# Design review: a helical minibinder against RhaR

## The starting interface

The starting design is a 94-residue minibinder against RhaR, an HTH-type transcriptional activator from Bacillota. All structures and binding effects here are predicted by computation, not measured in a laboratory.

Target: MDNQILRYNSNPFSLAHTVTDSPNDIKTHIHNCYELFYYISGDLTYYIEGQAYKLSPNDMILTNSRELHRIVFNSKCRYERKYIHFKPEYISSFQTDDYNMLYYIENRKLGYFNRIPANDVLEYKINELWEQIEQTSLETSPESQIMRKAFFVQLLITINKIFSKYNHSLVDRHKYDHKIVAILDYINKNLDEKISLDLLQQTFFVNKFYLCHIFKMNTGFTVMEYITYKRIMRALELLTSGMTALDAAHAVGYGDYSTFYKAFKHITGVSPKQYYRK

Starting design: SKVTKEEGIRIASERSERIKEILASEEDLYYELEEAFNSLYDILAQVRRQNSNEDLLEVLREVFPGEDVEGVVTDEDLLIFLSNVFQRVADALN

The predicted pose of the binder on its target:
Amino acid sequence: MDNQILRYNSNPFSLAHTVTDSPNDIKTHIHNCYELFYYISGDLTYYIEGQAYKLSPNDMILTNSRELHRIVFNSKCRYERKYIHFKPEYISSFQTDDYNMLYYIENRKLGYFNRIPANDVLEYKINELWEQIEQTSLETSPESQIMRKAFFVQLLITINKIFSKYNHSLVDRHKYDHKIVAILDYINKNLDEKISLDLLQQTFFVNKFYLCHIFKMNTGFTVMEYITYKRIMRALELLTSGMTALDAAHAVGYGDYSTFYKAFKHITGVSPKQYYRK
Amino acid sequence: SKVTKEEGIRIASERSERIKEILASEEDLYYELEEAFNSLYDILAQVRRQNSNEDLLEVLREVFPGEDVEGVVTDEDLLIFLSNVFQRVADALN
Repeated sequence: MDNQILRYNSNPFSLAHTVTDSPNDIKTHIHNCYELFYYISGDLTYYIEGQAYKLSPNDMILTNSRELHRIVFNSKCRYERKYIHFKPEYISSFQTDDYNMLYYIENRKLGYFNRIPANDVLEYKINELWEQIEQTSLETSPESQIMRKAFFVQLLITINKIFSKYNHSLVDRHKYDHKIVAILDYINKNLDEKISLDLLQQTFFVNKFYLCHIFKMNTGFTVMEYITYKRIMRALELLTSGMTALDAAHAVGYGDYSTFYKAFKHITGVSPKQYYRK
Repeated sequence: SKVTKEEGIRIASERSERIKEILASEEDLYYELEEAFNSLYDILAQVRRQNSNEDLLEVLREVFPGEDVEGVVTDEDLLIFLSNVFQRVADALN
């Protein structure tokens, strides 16, 4: 049961502050938007592109529209978080030719450098900017709408500054099984090709049944589930860029449109035509 | 709810036969294979947790007759055991 402390919704920008008393695992959702996630409390593991994060209070997670993520709860204790969903067009009027405030959100290896630790969140006062964005969302005046965007732009610039610092340090303290990392890299580079458990067994010299289990334990996804979601996420990107549904299906490895249609609708909840008609 | 030894035998036998059916199929049922194998592992691990390792070994003897089960002590041992059993089934079908 979700209790919404705060909710603001618009097409290019929405935010929430939510408490869930007995959380169940969150199904993987694909959004054509970017997410800023602010962790307050709960007993969970946050999976992003097969990288597992154990979060501390005030940690932030950033995901772009190409990153698959899933939350798995380790216990049913109270889960409290904030999040912002936005599309790049929300802030496009503030972008300039020589500065991209979305640079570090868009230009990194998928599943790497997704976290801002609590110490940086607090040191750079991201929590205070977030509260100001929330306060401007309690009103509907033209002034509050302008101020919300201004505070959000400041938040994005601050995040860029923090990640610029991380670019000089190759520090992500999470340790992953080297073979799983290699398999994920292979999958992401070869989505348009047939990928099977037999192929992975032959390529990486692993027992495929053992792989089934360790892949899920390390990533939160089965191998084929991961491939399917990644193909659909890639297809969404291609549709947004103007590609037809048929061409997008072929570009992401479907030889049969009906198979693509079923997977697309299952994962996104809508048909490719409904999504594409923009 | 608790999974007894007898219930564990029934469920594990069904899931083992499903895996064998998938492996014998000419269709690419890898999604179903992953779910069936992980489900079989989970139920057997649950039998051990909710009863005893000796109860798990009795289930394994019944579901996988002729296999050497005495070395299965940990969750990792169980995973390796099941992985080797079904890899041999897969190899025999090729």

Residues numbered 194 and above are the target's; the others discussed are the binder's. The binder docks mainly through helices 2 and 4. Its L23, L33, F37, F86, Q87 and A90 surround the target's F209, helix 4 lies against Y210, and helix 2 runs from L197 and M224 to H213.

## Helices 2 and 4 around C212 and H213

The first candidate combines E34R and L79Y. E34 rests against L197, C212, T222 and V223 and hydrogen-bonds to the backbone of V223 and M224, while L79 touches Y210 and H213. Predicted effect on affinity: strongly detrimental. No reliable binding arrangement emerges. Arginine probably cannot replace a carboxylate that accepts backbone hydrogen bonds, though the bulkier Y79 may contribute.

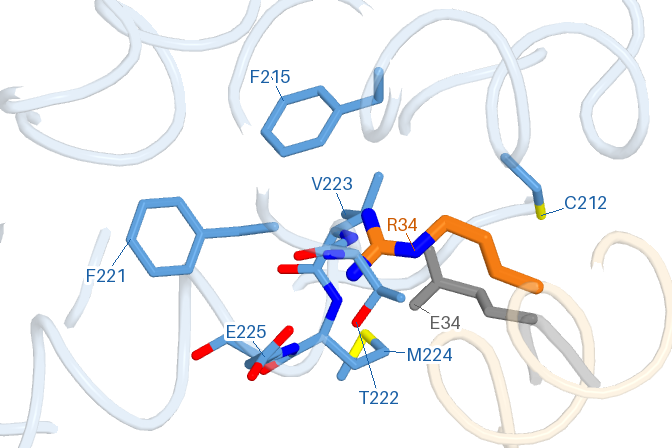
E34R near the target's C212 and T222 to M224, laid onto the earlier pose, with the old side chain gray, the new one orange and target residues blue. Throughout, dashed lines are the polar contacts of just the one model drawn; some don't hold up in repeat predictions, and the text doesn't count them.

The next pairs N38Y with Q87T. N38 hydrogen-bonds to H213, and Q87 leans on F209. Following these substitutions, the binder is expected to bind far less tightly. Its placement becomes uncertain. Tyrosine may crowd the H213 region, or threonine may fit poorly beside F209.

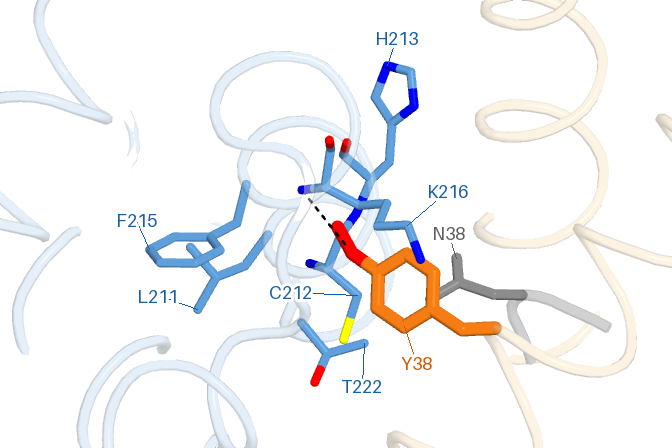
N38Y with the target's C212, H213 and K216.

Y30I comes with L79S. Y30 covers S196, L197, D198 and M224 and hydrogen-bonds to D198; L79 meets Y210 and H213. Put simply, the pair makes the modelled binder stick less tightly. I30 loses D198, S79 loses Y210, and N38's bond to H213 disappears. New contacts nearby, including I80 on Y210, apparently do not compensate.

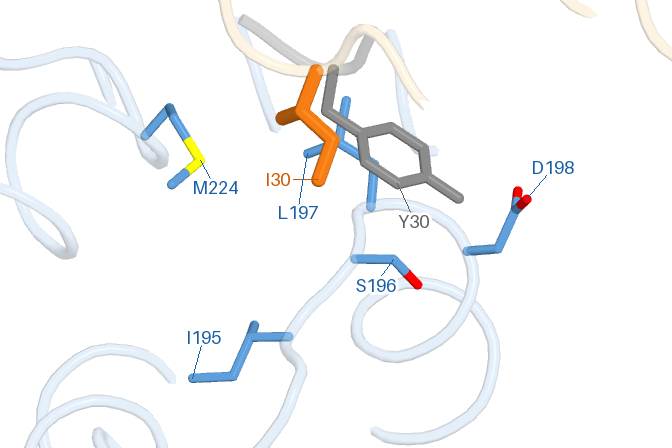
Y30I with the target's S196, L197, D198 and M224.

E34I and Q87S alter the glutamate bonded to V223 and M224 and the glutamine beside F209. Computed effect on affinity: strongly detrimental. The binder has no dependable pose. Isoleucine's side chain cannot hydrogen-bond, a plausible cause, although Q87S is not separately tested.

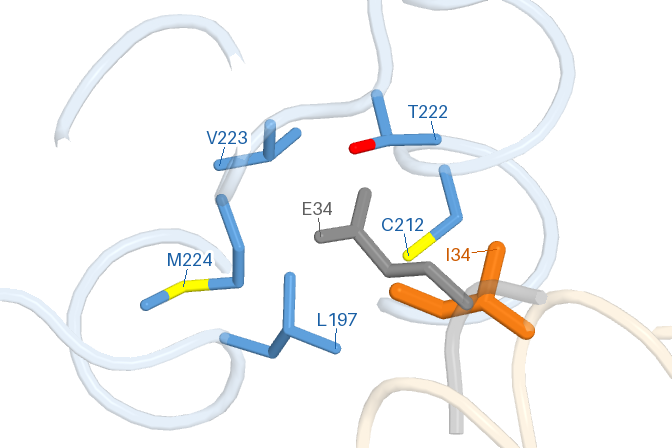
E34I with the target's L197, C212 and T222 to M224.

E34N changes that same backbone-bonded glutamate alone. Following it, the binder is predicted to bind far less tightly, and again no convincing complex forms. Asparagine is polar but shorter and neutral. Together with the arginine and isoleucine candidates, this suggests that the site needs glutamate's reach, its charge, or both.

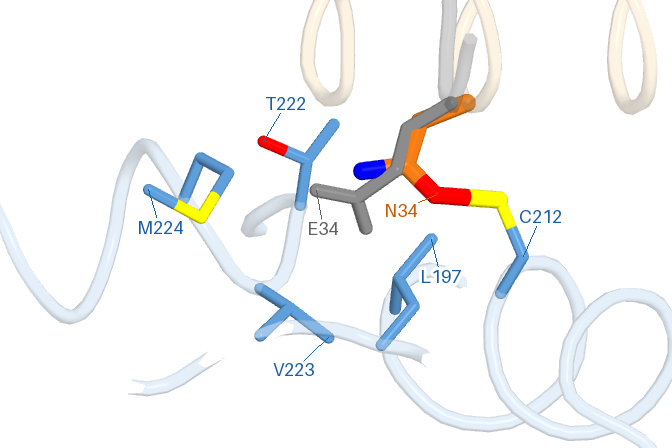
E34N with the target's L197, C212 and T222 to M224.

## Helix 4 and the periphery

In E76D with F86Y, the original glutamate touches and hydrogen-bonds to Y210, and the phenylalanine lies against F209. Put simply, the binder should stick about as before, by prediction. D76 makes no lasting contact, while Y86 stays on F209. The E76 bond appears dispensable and the added hydroxyl tolerated. Neither substitution is kept.

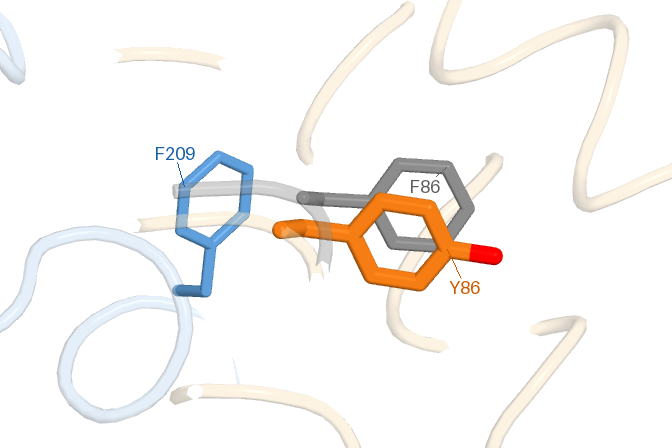
F86Y beside the target's F209.

L79N and F86L replace the leucine on Y210 and H213 and the ring on F209. Expected effect on affinity: strongly detrimental. No pose can be trusted. Both changes reduce nonpolar surface facing the target's aromatic residues, and either could be responsible.

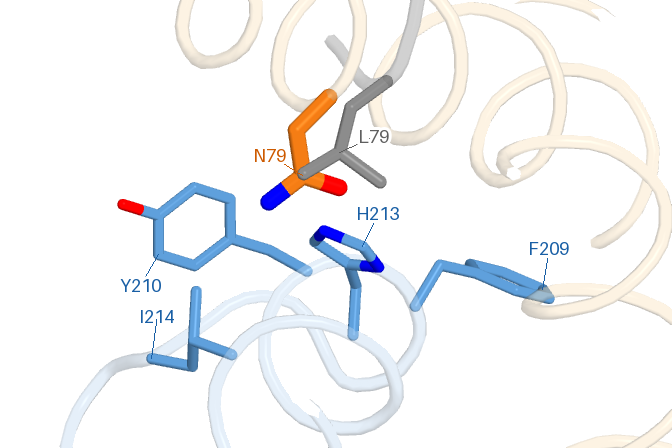
L79N with the target's F209, Y210, H213 and I214.

N51H changes a helix 2 residue with no persistent target contact. Following it, the binder is predicted to bind about as tightly as the running best. Histidine also stays clear of the target, which probably explains the result, and it is not retained.

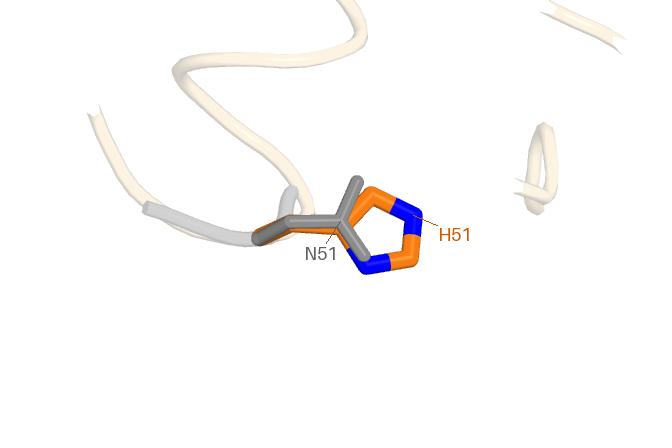
N51H, with no target residue close enough to draw.

E14K accompanies D28N. E14 lies off the interface, while D28 forms a salt bridge with K194. Put simply, predicted sticking is about unchanged. Neither new residue holds a target contact, so this loop salt bridge seems to add little. The starting design remains the running best.

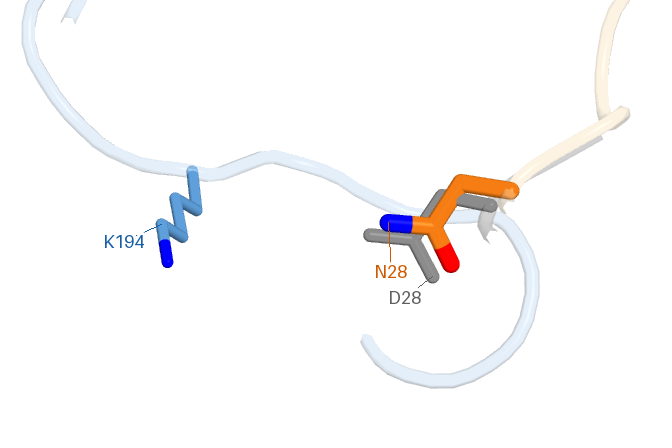
D28N near the target's K194.

## The M224 side and the Y210 patch

Y31G and Y41F alter a tyrosine against M224 and E225 and another against H213. Predicted effect on affinity: beneficial. G31 only grazes M224, F41 keeps H213, and N38 loses its bond to H213. These contacts do not explain the gain, and neither substitution can be credited alone. Both enter the running best.

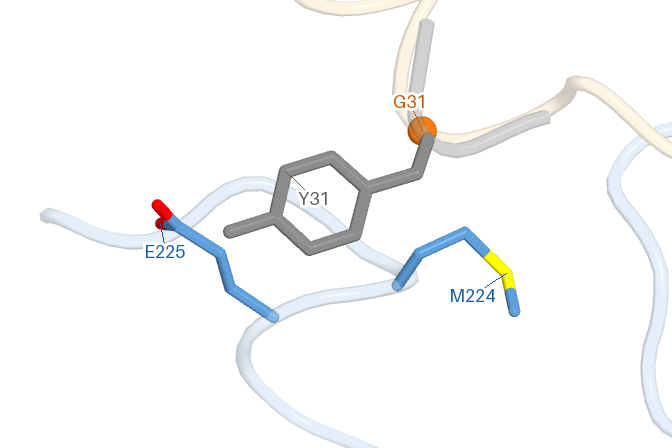
Y31G with the target's M224 and E225.

Next come E35N and S83V. E35 sits near the like-charged E225, while S83 touches Y210 and makes hydrogen bonds involving N207 and Y210. Following this pair, the binder is expected to bind more tightly. N35 brushes T222, and V83 nestles against N207, F209 and Y210. Y30 trades its D198 bond for one to the I195 backbone, and the D28 salt bridge and E76 hydrogen bond lapse. Less repulsion and better nonpolar packing could each explain the gain. Both substitutions carry forward.

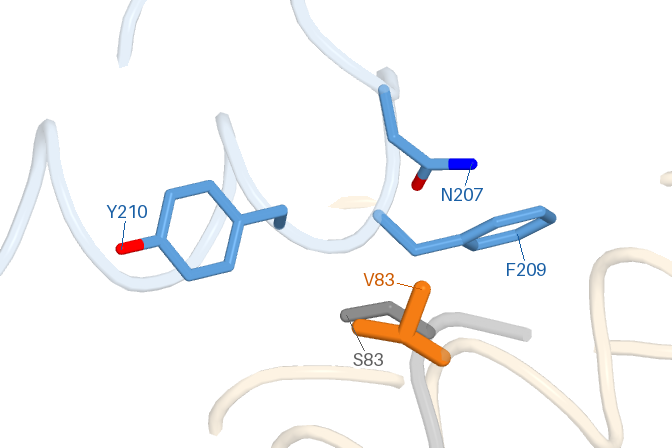
S83V with the target's N207, F209 and Y210.

Y30D replaces a ring that now spans I195 to L197, V223 and M224 and bonds to the I195 backbone. Put simply, it makes the modelled binder stick more tightly. D30 hydrogen-bonds to the L197 backbone and touches L197 and M224, and the D28 salt bridge returns. A short hydrogen-bond acceptor seems to suit this spot better than broad coverage. D30 joins the running best.

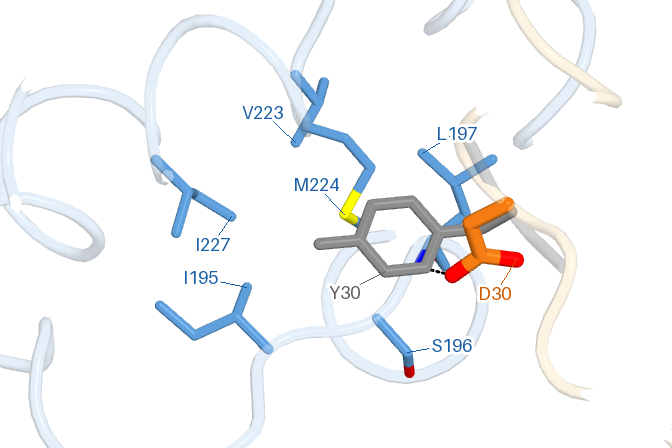
Y30D with the target's I195 to L197, V223 and M224.

## Around F209 and L197

L23Y changes a helix 1 leucine resting on F209. Computed effect on affinity: detrimental. Y23 keeps F209 and adds packing and a hydrogen bond with K208. The added contacts leave the loss unexplained, though the larger ring may strain the binder's own packing.

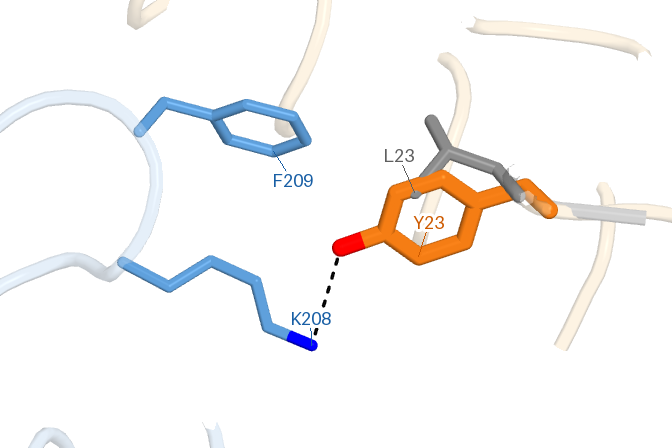
L23Y with the target's K208 and F209.

L33E is paired with E76L. L33 borders F209, while E76 by now has no stable target contact. Following these substitutions, the binder is predicted to bind far less tightly. E33 still touches F209 and forms a salt bridge with K208; L76 stays off the target. I19 reaches F209, but A90 leaves it, and N38 loses a bond to the C212 backbone. A charge in this nonpolar cluster is the likelier cause.

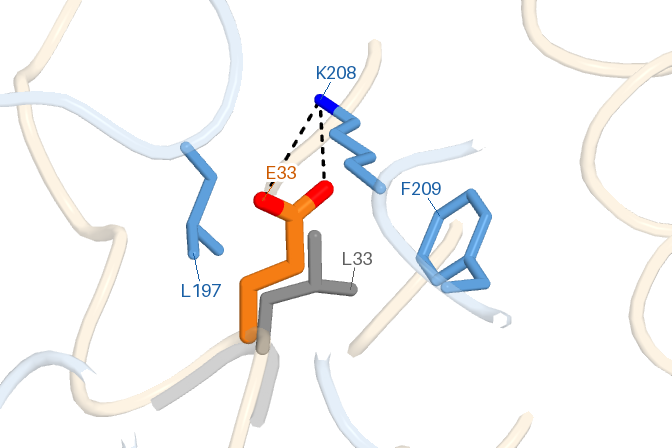
L33E with the target's L197, K208 and F209.

D30R and L79I replace the aspartate bonded to the L197 backbone and the leucine on Y210 and H213. Put simply, the binder is expected to stick less tightly. I79 keeps both partners, but R30 merely skims M224, and the D28 salt bridge is lost. The missing backbone bond probably matters, although L79I may share the cost.

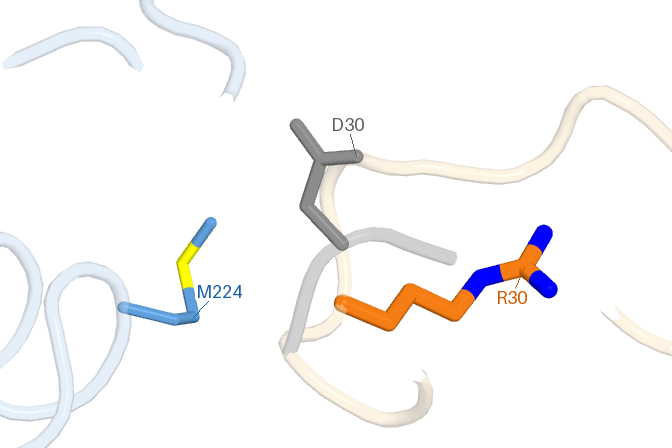
D30R near the target's M224, with the old binder laid onto the new pose.

## What the target asks of a binder

The best design carries Y30D, Y31G, E35N, Y41F and S83V. It is predicted to bind far better than the start, with a confidently modelled interface.

Final design: SKVTKEEGIRIASERSERIKEILASEEDLDGELENAFNSLFDILAQVRRQNSNEDLLEVLREVFPGEDVEGVVTDEDLLIFLVNVFQRVADALN

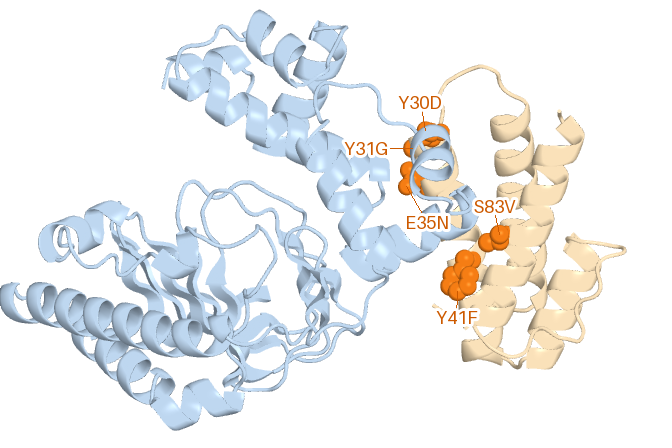
The final complex, target pale blue and binder pale orange, with side chains that differ from the start as orange spheres.

The predictions favor glutamate at binder position 34 and aspartate at 30, both hydrogen-bonding to target backbone. They favor a largely nonpolar cradle for F209, built from L23, L33, F37, V83, A90 and an aromatic residue at 86, with L79 and F41 covering the Y210 and H213 patch. G31 and a neutral residue at 35 are supported only as members of pairs, as is the case for keeping N38, L79 and Q87. Positions 14, 28, 51 and 76 appear more forgiving.

The predictions argue against replacing E34, putting tyrosine at 23, or introducing charge beside F209. New polar contacts with K208 accompany weaker predicted binding wherever they appear, so an extra bond is no reason to disturb the cradle.